# Nanobody mutations against the S4 domain of tyrosine--tRNA ligase

The target is the S4 RNA-binding domain of tyrosine--tRNA ligase from Desulfatibacillum aliphaticivorans.

Target sequence: VPAFELFDEIGLCASRGAARRLLGQGGGYVNNERIDSFDYKISLVDMKDNEIILRAGKKNYHRLVL

Starting nanobody, numbered sequentially rather than by an antibody scheme: QLQLVESGGGLVQAGGSMRLSCAASGTVLILSSGWHRQAPGKQRELVAKIGYRGTEYDDSVKGRFTISRDNTKNTVYLQMNSLKVEDTAVYYCAARILTDWSPGYWGQGTQVTVSS

In silico complex, binder last:
């Protein structure tokens, strides 16, 4: 799943456009690692300890769990 | 690999209530779930959606239908109250999961028939 689509789907960003801009500016993170491009593919390989932690900016987190 | 199985449909009189269930089989990361319906000769339409953004309802069912999820059973419910004849349709459960993004997953549908 492209990161900007996922950030929109789960509500970390208000829209696909907002997500694309945030990620393009380096404001998005997966498991505390900065996402380098707005279309980085997030998948189950990012799962650690049955979760994936997604962050927009400093304080907006979602924890995806099985 | 994900299978969605709807249940709870049938025949009900106008003004009545019915609860639909959608059980998901398999160990998957579900991002959102929803109910759609399709009446004869019409396009399939969203009825209700539940996910990380919260809940969303079509205007025609607001105040009458409630979507909910039991995460311990991987089951999504649609409580339908104050049913009308125009609610008659095949109701489909749908889910979007992390690993198979684009097409999503759909159940086989359950018939709901509301008689006057």
């Amino acid at each position: 799943v492209p990161a900007f689509e996922l950030f929109d789907e789960i509500g970390l960003c208000a829209s696909r456009g907002a997500a694309r801009r945030l990620l393009g500016q380096g404001g998005g993170y997966v498991n505390n690692e900065r996402i380098d491009s707005f279309d980085y593919k997030i998948s189950l390989v990012d799962m650690k300890d049955n979760e994936i932690i997604l962050r927009a900016g400093k304080k907006n987190y979602h924890r995806l769990v099985l | 690999q994900l299978q969605l199985v709807e249940s709870g449909g049938g025949l009900v009189q106008a003004g009545g209530s019915m609860r639909l269930s959608c059980a998901a089989s398999g160990t998957v990361l579900i991002l959102s779930s929803g109910w759609h319906r399709q009446a004869p000769g019409k396009q399939r339409e969203l009825v209700a959606k539940i996910g990380y953004r919260g809940t969303e309802y079509d205007d025609s069912v607001k105040g009458r239908f409630t979507i909910s999820r039991d995460n311990t059973k991987n089951t999504v419910y649609l409580q339908m109250n104050s049913l009308k004849v125009e609610d008659t349709a095949v109701y489909y459960c749908a889910a979007r999961i992390l690993t198979d993004w684009s097409p999503g997953y759909w159940g086989q549908g359950t018939q709901v028939t509301v008689s006057s």

All structures and binding effects here are computed, not measured, and may be mistaken.

## Trial 1: tyrosine 52 to glutamine

Q: For binding to the target, is tyrosine 52 to glutamine, in the binder's CDR2 loop, an upgrade or a downgrade?

A: A predicted downgrade. Tyr52 rests against the target's Ile10 and Leu64, while the glutamine variant finds no reliable bound position. A flexible, polar amide probably covers these hydrophobic side chains less well than a ring. The starting sequence remains the working design.

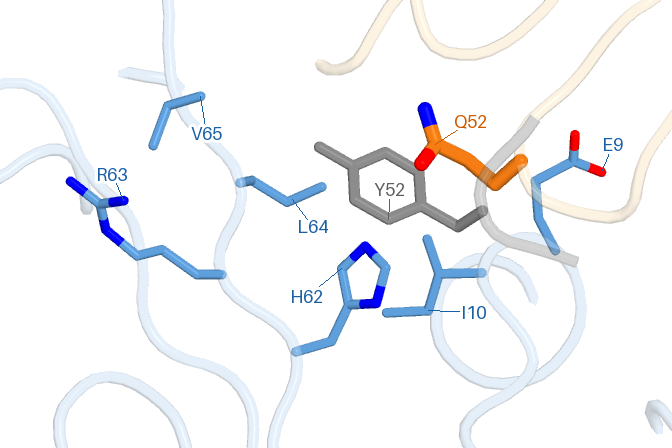
Tyrosine 52 (old side chain, gray) to glutamine (new, orange), with target Glu9, Ile10, His62 and Leu64 in blue. Here and below, any dashes link polar atoms that lie close in one sampled model; only those that persist from model to model count as bonds in the text.

## Trial 2: leucine 31 to histidine

Q: With leucine 31 changed to histidine in CDR1, does the nanobody bind more tightly than the working design?

A: No, it is predicted to bind less tightly. Leu31 meets the target's Leu6 and Leu64, a hydrophobic patch spanning a helix and a strand. Histidine yields no trustworthy complex, perhaps because its polar ring is costly to bury there. Leucine stays.

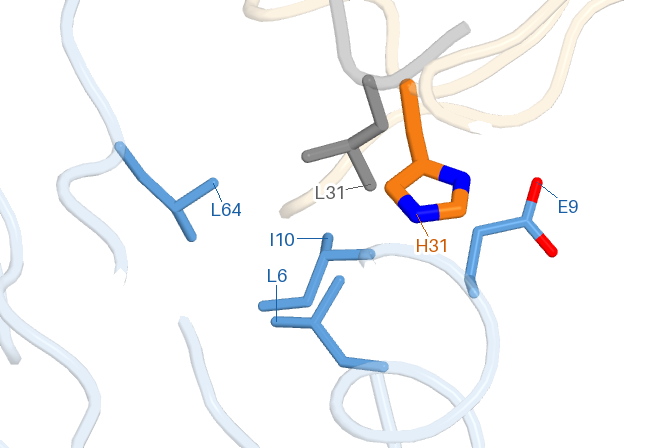
Leucine 31 to histidine, beside target Leu6, Glu9, Ile10 and Leu64.

## Trial 3: leucine 31 to glutamine

Q: Can leucine 31 to glutamine in the binder be regarded as beneficial for engaging the target?

A: No, it is modelled as detrimental, and leucine is kept. Where Leu31 fits against target Leu6 and Leu64, the glutamine variant cannot be placed with assurance. Glutamine is more flexible than histidine, so their shared polarity is a likely problem.

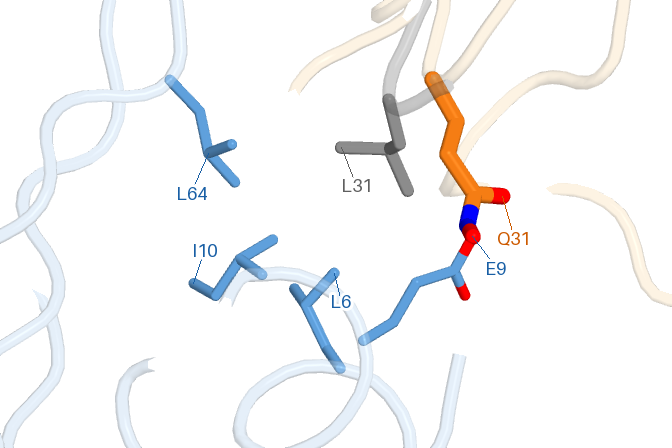
Leucine 31 to glutamine, with target Leu6, Glu9, Ile10 and Leu64.

## Trial 4: tryptophan 101 to leucine

Q: How would you characterise the binding outcome of tryptophan 101 to leucine, in CDR3?

A: Improved binding is predicted. Trp101 touches target Val1, Glu5, Leu6 and Glu9, and hydrogen-bonds to Glu5. Leucine still meets Val1, Glu5 and Glu9 but gives up Leu6 and the hydrogen bond, while binder Thr99 loses target Leu44. These losses do not explain the gain, though a smaller hydrophobic group may fit more easily. Leu101 enters the working design.

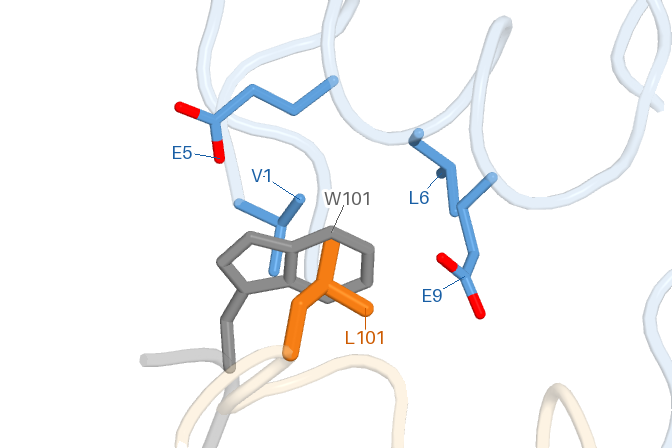
Tryptophan 101 to leucine, near target Val1, Glu5, Leu6 and Glu9.

## Trial 5: tyrosine 52 to glutamate

Q: Please excuse the basic question, but what does tyrosine 52 to glutamate do to the binder's affinity?

A: It sharply reduces predicted affinity. In the working design, Tyr52 now lies against target Ile10, His62 and Leu64 and hydrogen-bonds to the backbone of Arg63. Glutamate gives no dependable arrangement, plausibly because it brings a charge to a largely nonpolar surface. Tyrosine stays.

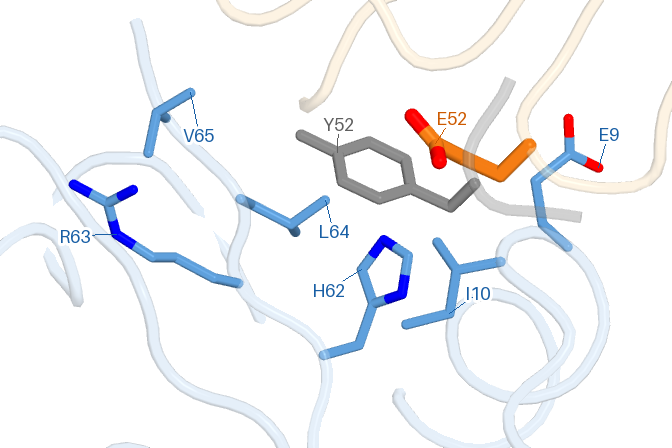
Tyrosine 52 to glutamate, with target Ile10, His62, Arg63 and Leu64.

## Trial 6: tyrosine 52 to valine

Q: Is tyrosine 52 to valine an upgrade or a downgrade for the binder?

A: A large downgrade in computed binding, so it is set aside. Tyrosine reaches target Ile10, His62, Leu64 and the Arg63 backbone, whereas the valine variant has no convincing placement. Hydrophobicity alone seems insufficient: valine is short, and its side chain cannot hydrogen-bond.

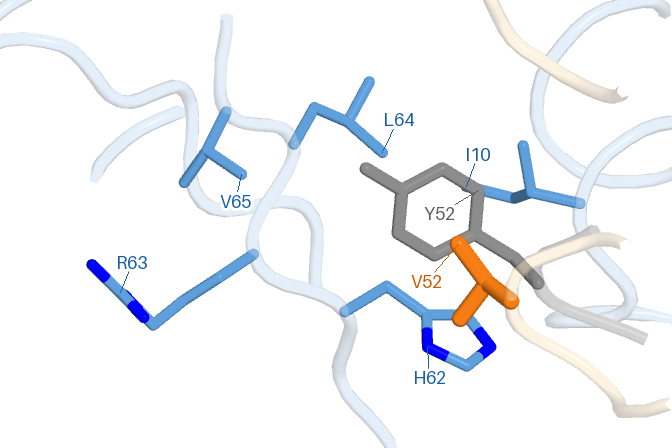
Tyrosine 52 to valine, overlaid on the earlier design's pose, with target Ile10 and His62 through Val65.

## Trial 7: threonine 99 to valine

Q: Does threonine 99 to valine, in CDR3, make the nanobody bind more tightly than the working design?

A: No, about as tightly, by prediction. Both residues only graze target Val1. Exchanging a hydroxyl for a methyl preserves the shape and probably matters little with so slight a contact. The working design keeps threonine.

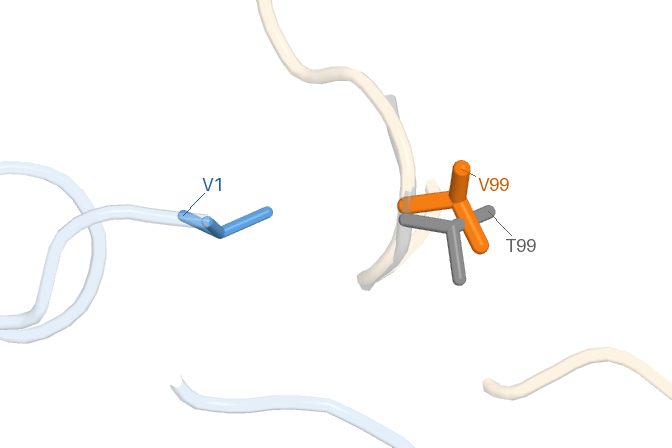
Threonine 99 to valine, near target Val1.

## Trial 8: arginine 96 to tyrosine

Q: Is arginine 96 to tyrosine, in CDR3, beneficial for engaging the target?

A: No, it is predicted to be detrimental. Arg96, which forms a salt bridge with target Glu9 in the starting design, only brushes it here; tyrosine makes no lasting contact. The nanobody also shifts. Its Leu29 leaves target Leu44, Leu64 and Val65 for Ser43, and its Thr27 gains target Val45 and a backbone-to-backbone hydrogen bond with Leu44. The positive charge may help orient the binder, and Arg96 is retained.

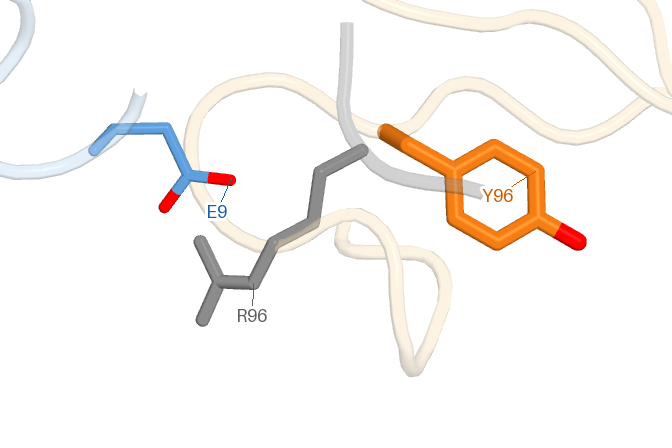
Arginine 96 to tyrosine, near target Glu9.

## Trial 9: tyrosine 52 to glycine

Q: What is the binding outcome of tyrosine 52 to glycine in the nanobody?

A: Severely impaired binding is expected, so tyrosine remains. Glycine has no side chain to offer target Ile10, His62 and Leu64, and no clear binding mode emerges. Losing the ring is the likely cause, perhaps compounded by a looser loop.

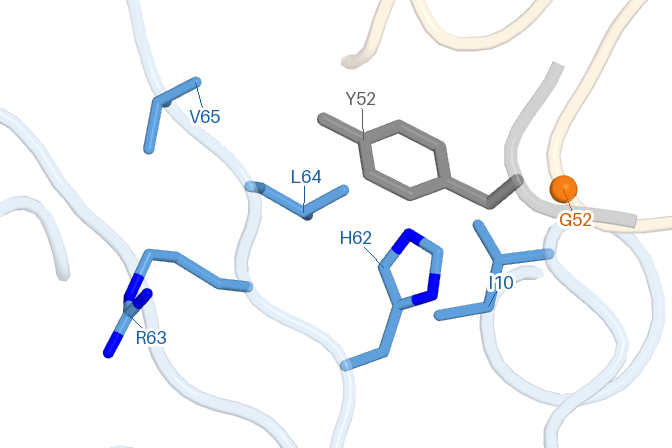
Tyrosine 52 to glycine, with target Ile10 and His62 through Val65.

## Trial 10: threonine 99 to glutamate

Q: What does threonine 99 to glutamate do to the binder's affinity?

A: It raises predicted affinity. Threonine scarcely reaches target Val1, while glutamate settles against target Leu44. Its longer chain may supply nonpolar contact while leaving the charge in water; no salt bridge appears. Glu99 joins Leu101 in the working design.

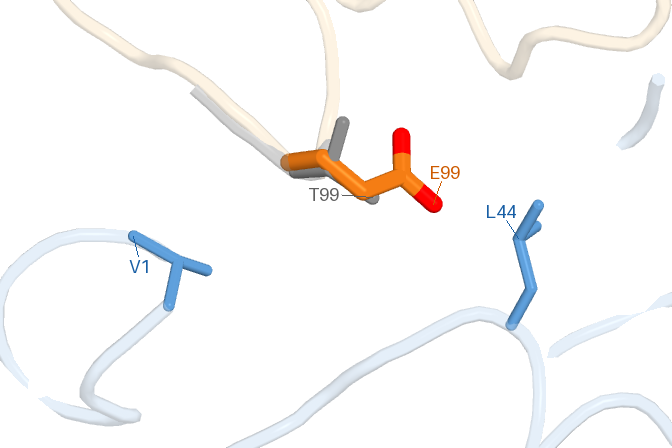
Threonine 99 to glutamate, with target Val1 and Leu44.

## Trial 11: glutamate 99 to phenylalanine

Q: For the binder, is glutamate 99 to phenylalanine an upgrade or a downgrade?

A: A steep downgrade in modelled binding. Glu99 leans on target Leu44, but with phenylalanine the complex is poorly defined. Although a ring might seem a natural partner for leucine, it may be too bulky or too exposed here. Glutamate stays.

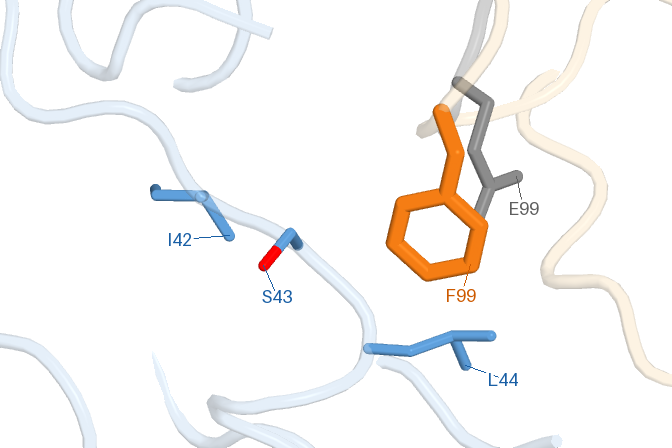
Glutamate 99 to phenylalanine, beside target Ile42, Ser43 and Leu44.

## Trial 12: leucine 31 to phenylalanine

Q: Does leucine 31 to phenylalanine make the nanobody bind more tightly than the working design?

A: No, far less tightly, according to the prediction. Leu31 now sits against target Leu6, Glu9 and Leu64, and phenylalanine produces no credible fit. Taken with histidine and glutamine, this suggests that the site selects for size and shape as well as hydrophobicity. Leucine is kept.

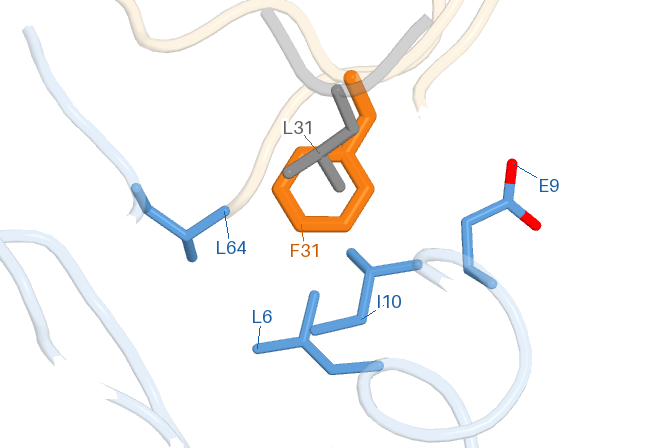
Leucine 31 to phenylalanine, with target Leu6, Glu9, Ile10 and Leu64.

## Trial 13: leucine 101 to asparagine

Q: Can leucine 101 to asparagine in the binder be considered beneficial?

A: No, it is detrimental to computed binding. Leucine's contacts with target Val1, Glu5 and Glu9 give way to a hydrogen bond with the Val1 backbone. Binder Leu29 loses target Leu44, and binder Leu31 loses target Glu9 and Leu64, though binder Leu98 gains target Val1. Binder Arg96 forms a salt bridge with target Glu5 but approaches the like-charged Arg16. The new contacts apparently fail to repay the lost packing, so Leu101 stays.

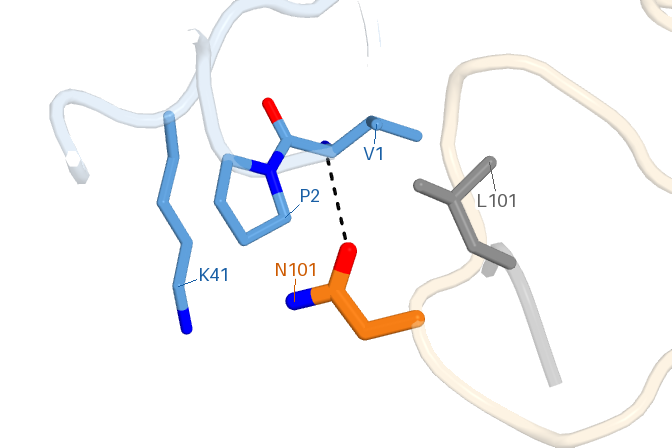
Leucine 101 to asparagine, with the old binder overlaid on the new pose near target Val1, Pro2 and Lys41.

## Trial 14: proline 103 to lysine

Q: How would you characterise the outcome of proline 103 to lysine, in CDR3?

A: Improved binding, as modelled. Neither residue keeps in touch with the target. Elsewhere, the backbone of binder Tyr52 gains a hydrogen bond to target His62, binder Arg53 gains target Ile10, and binder Leu98 gains target Val1, while binder Ser32 loses its hydrogen bond to target Glu9. The effect seems indirect, perhaps from releasing proline's backbone constraint or adding positive charge. Lys103 is carried forward.

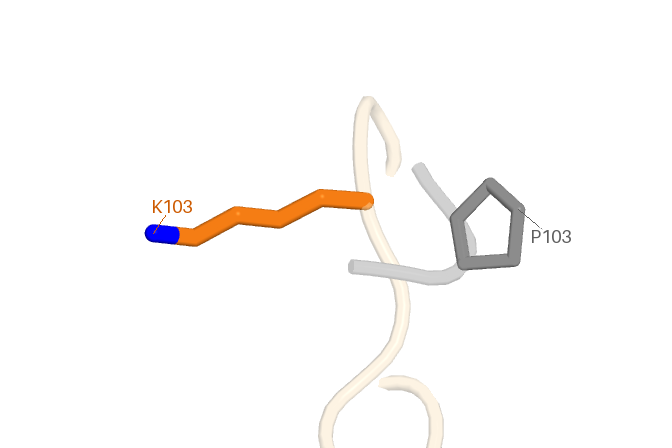
Proline 103 to lysine, with no target residue near enough to draw.

## Trial 15: arginine 53 to serine

Q: A basic question: what does arginine 53 to serine, in CDR2, do to affinity?

A: It reduces predicted affinity. Arg53 forms a salt bridge with target Asp8, hydrogen-bonds to the backbones of Asp8 and Cys13, and lies along Ile10 and Gly11. Serine merely skims the latter pair. Arginine's reach and charge probably suit this acidic helix end and adjoining loop, and it is retained.

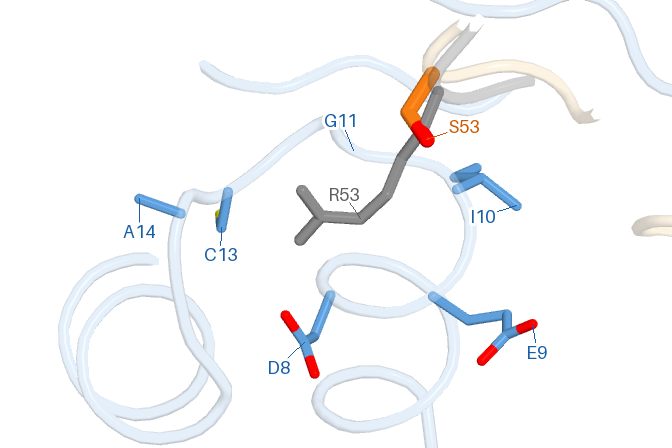
Arginine 53 to serine, with target Asp8, Ile10, Gly11 and Cys13.

## Trial 16: tyrosine 52 to threonine

Q: Is tyrosine 52 to threonine an upgrade or a downgrade for the nanobody?

A: A major downgrade in predicted binding. Tyr52 covers target Ile10, His62 and Leu64, and now hydrogen-bonds with His62 and the Val65 backbone. Threonine leaves the binding geometry uncertain. A hydroxyl on so short a side chain seems no substitute, and tyrosine stays.

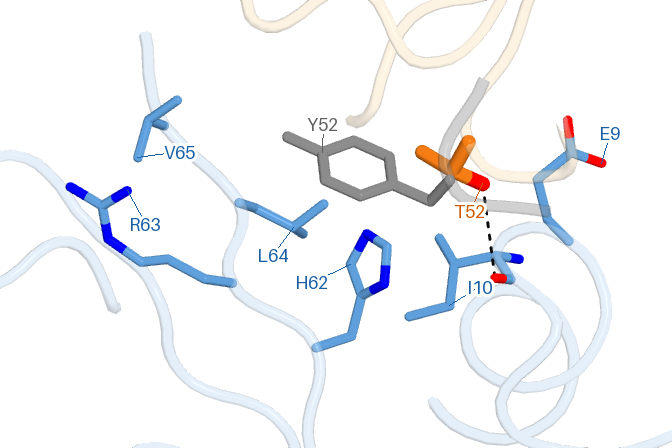
Tyrosine 52 to threonine, beside target Ile10, His62, Leu64 and Val65.

## Trial 17: tyrosine 52 to tryptophan

Q: With tyrosine 52 changed to tryptophan, does the nanobody bind more tightly than the working design?

A: No, it is expected to bind much less tightly. Tryptophan keeps target Ile10, His62 and Leu64 and adds Arg63, but the hydrogen bonds to His62 and Val65 disappear, and binder Arg53 loses target Ile10. The larger ring may spoil the geometry those interactions need. Tyrosine is kept.

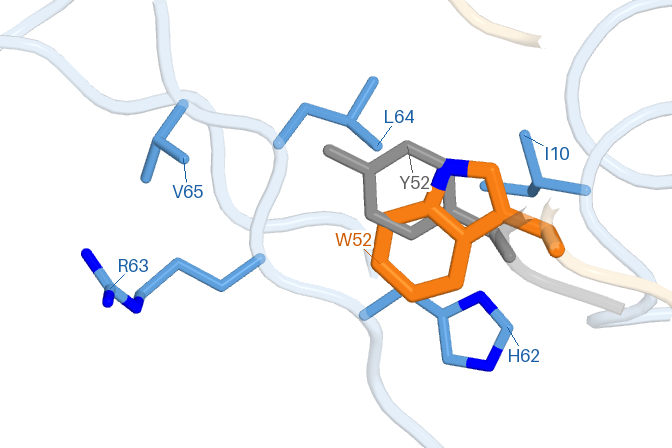
Tyrosine 52 to tryptophan, with target Ile10 and His62 through Val65.

## What the target wants from a binder

The best design combines tryptophan 101 to leucine, threonine 99 to glutamate and proline 103 to lysine. Its predicted binding is far better than the starting design's, with moderate confidence in the modelled interface.

Final sequence: QLQLVESGGGLVQAGGSMRLSCAASGTVLILSSGWHRQAPGKQRELVAKIGYRGTEYDDSVKGRFTISRDNTKNTVYLQMNSLKVEDTAVYYCAARILEDLSKGYWGQGTQVTVSS

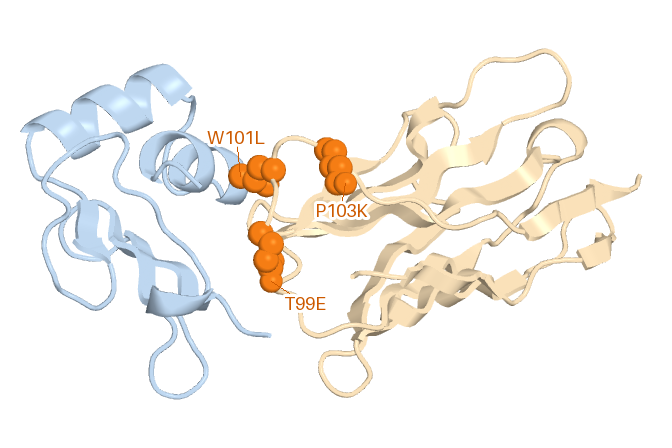
The final complex, with the target pale blue, the binder pale orange and side chains that differ from the start as orange spheres.

The predictions favor an interface built around leucines. Binder Leu31 meets target Leu6, Glu9 and Leu64, and outperforms the polar and aromatic replacements tried. Binder Leu29 covers target Leu44 and Leu64 through Leu66, while binder Leu98 covers target Val1, Leu6, Ser43 and Leu44, although no trial tests either position.

In CDR2, they strongly favor Tyr52, which combines a ring against target Ile10, His62 and Leu64 with hydrogen bonding. They also favor arginines at binder positions 53 and 96, facing target Asp8 and Glu9 respectively. Further along CDR3, they prefer glutamate at 99, a medium-sized hydrophobic side chain at 101, and lysine over proline at 103.

The predictions argue against replacing the binder's Tyr52, removing either arginine, putting polar residues at 31 or 101, or placing bulky rings at 31, 99 or 101. On this target, a well-matched shape appears to count for more than sheer size.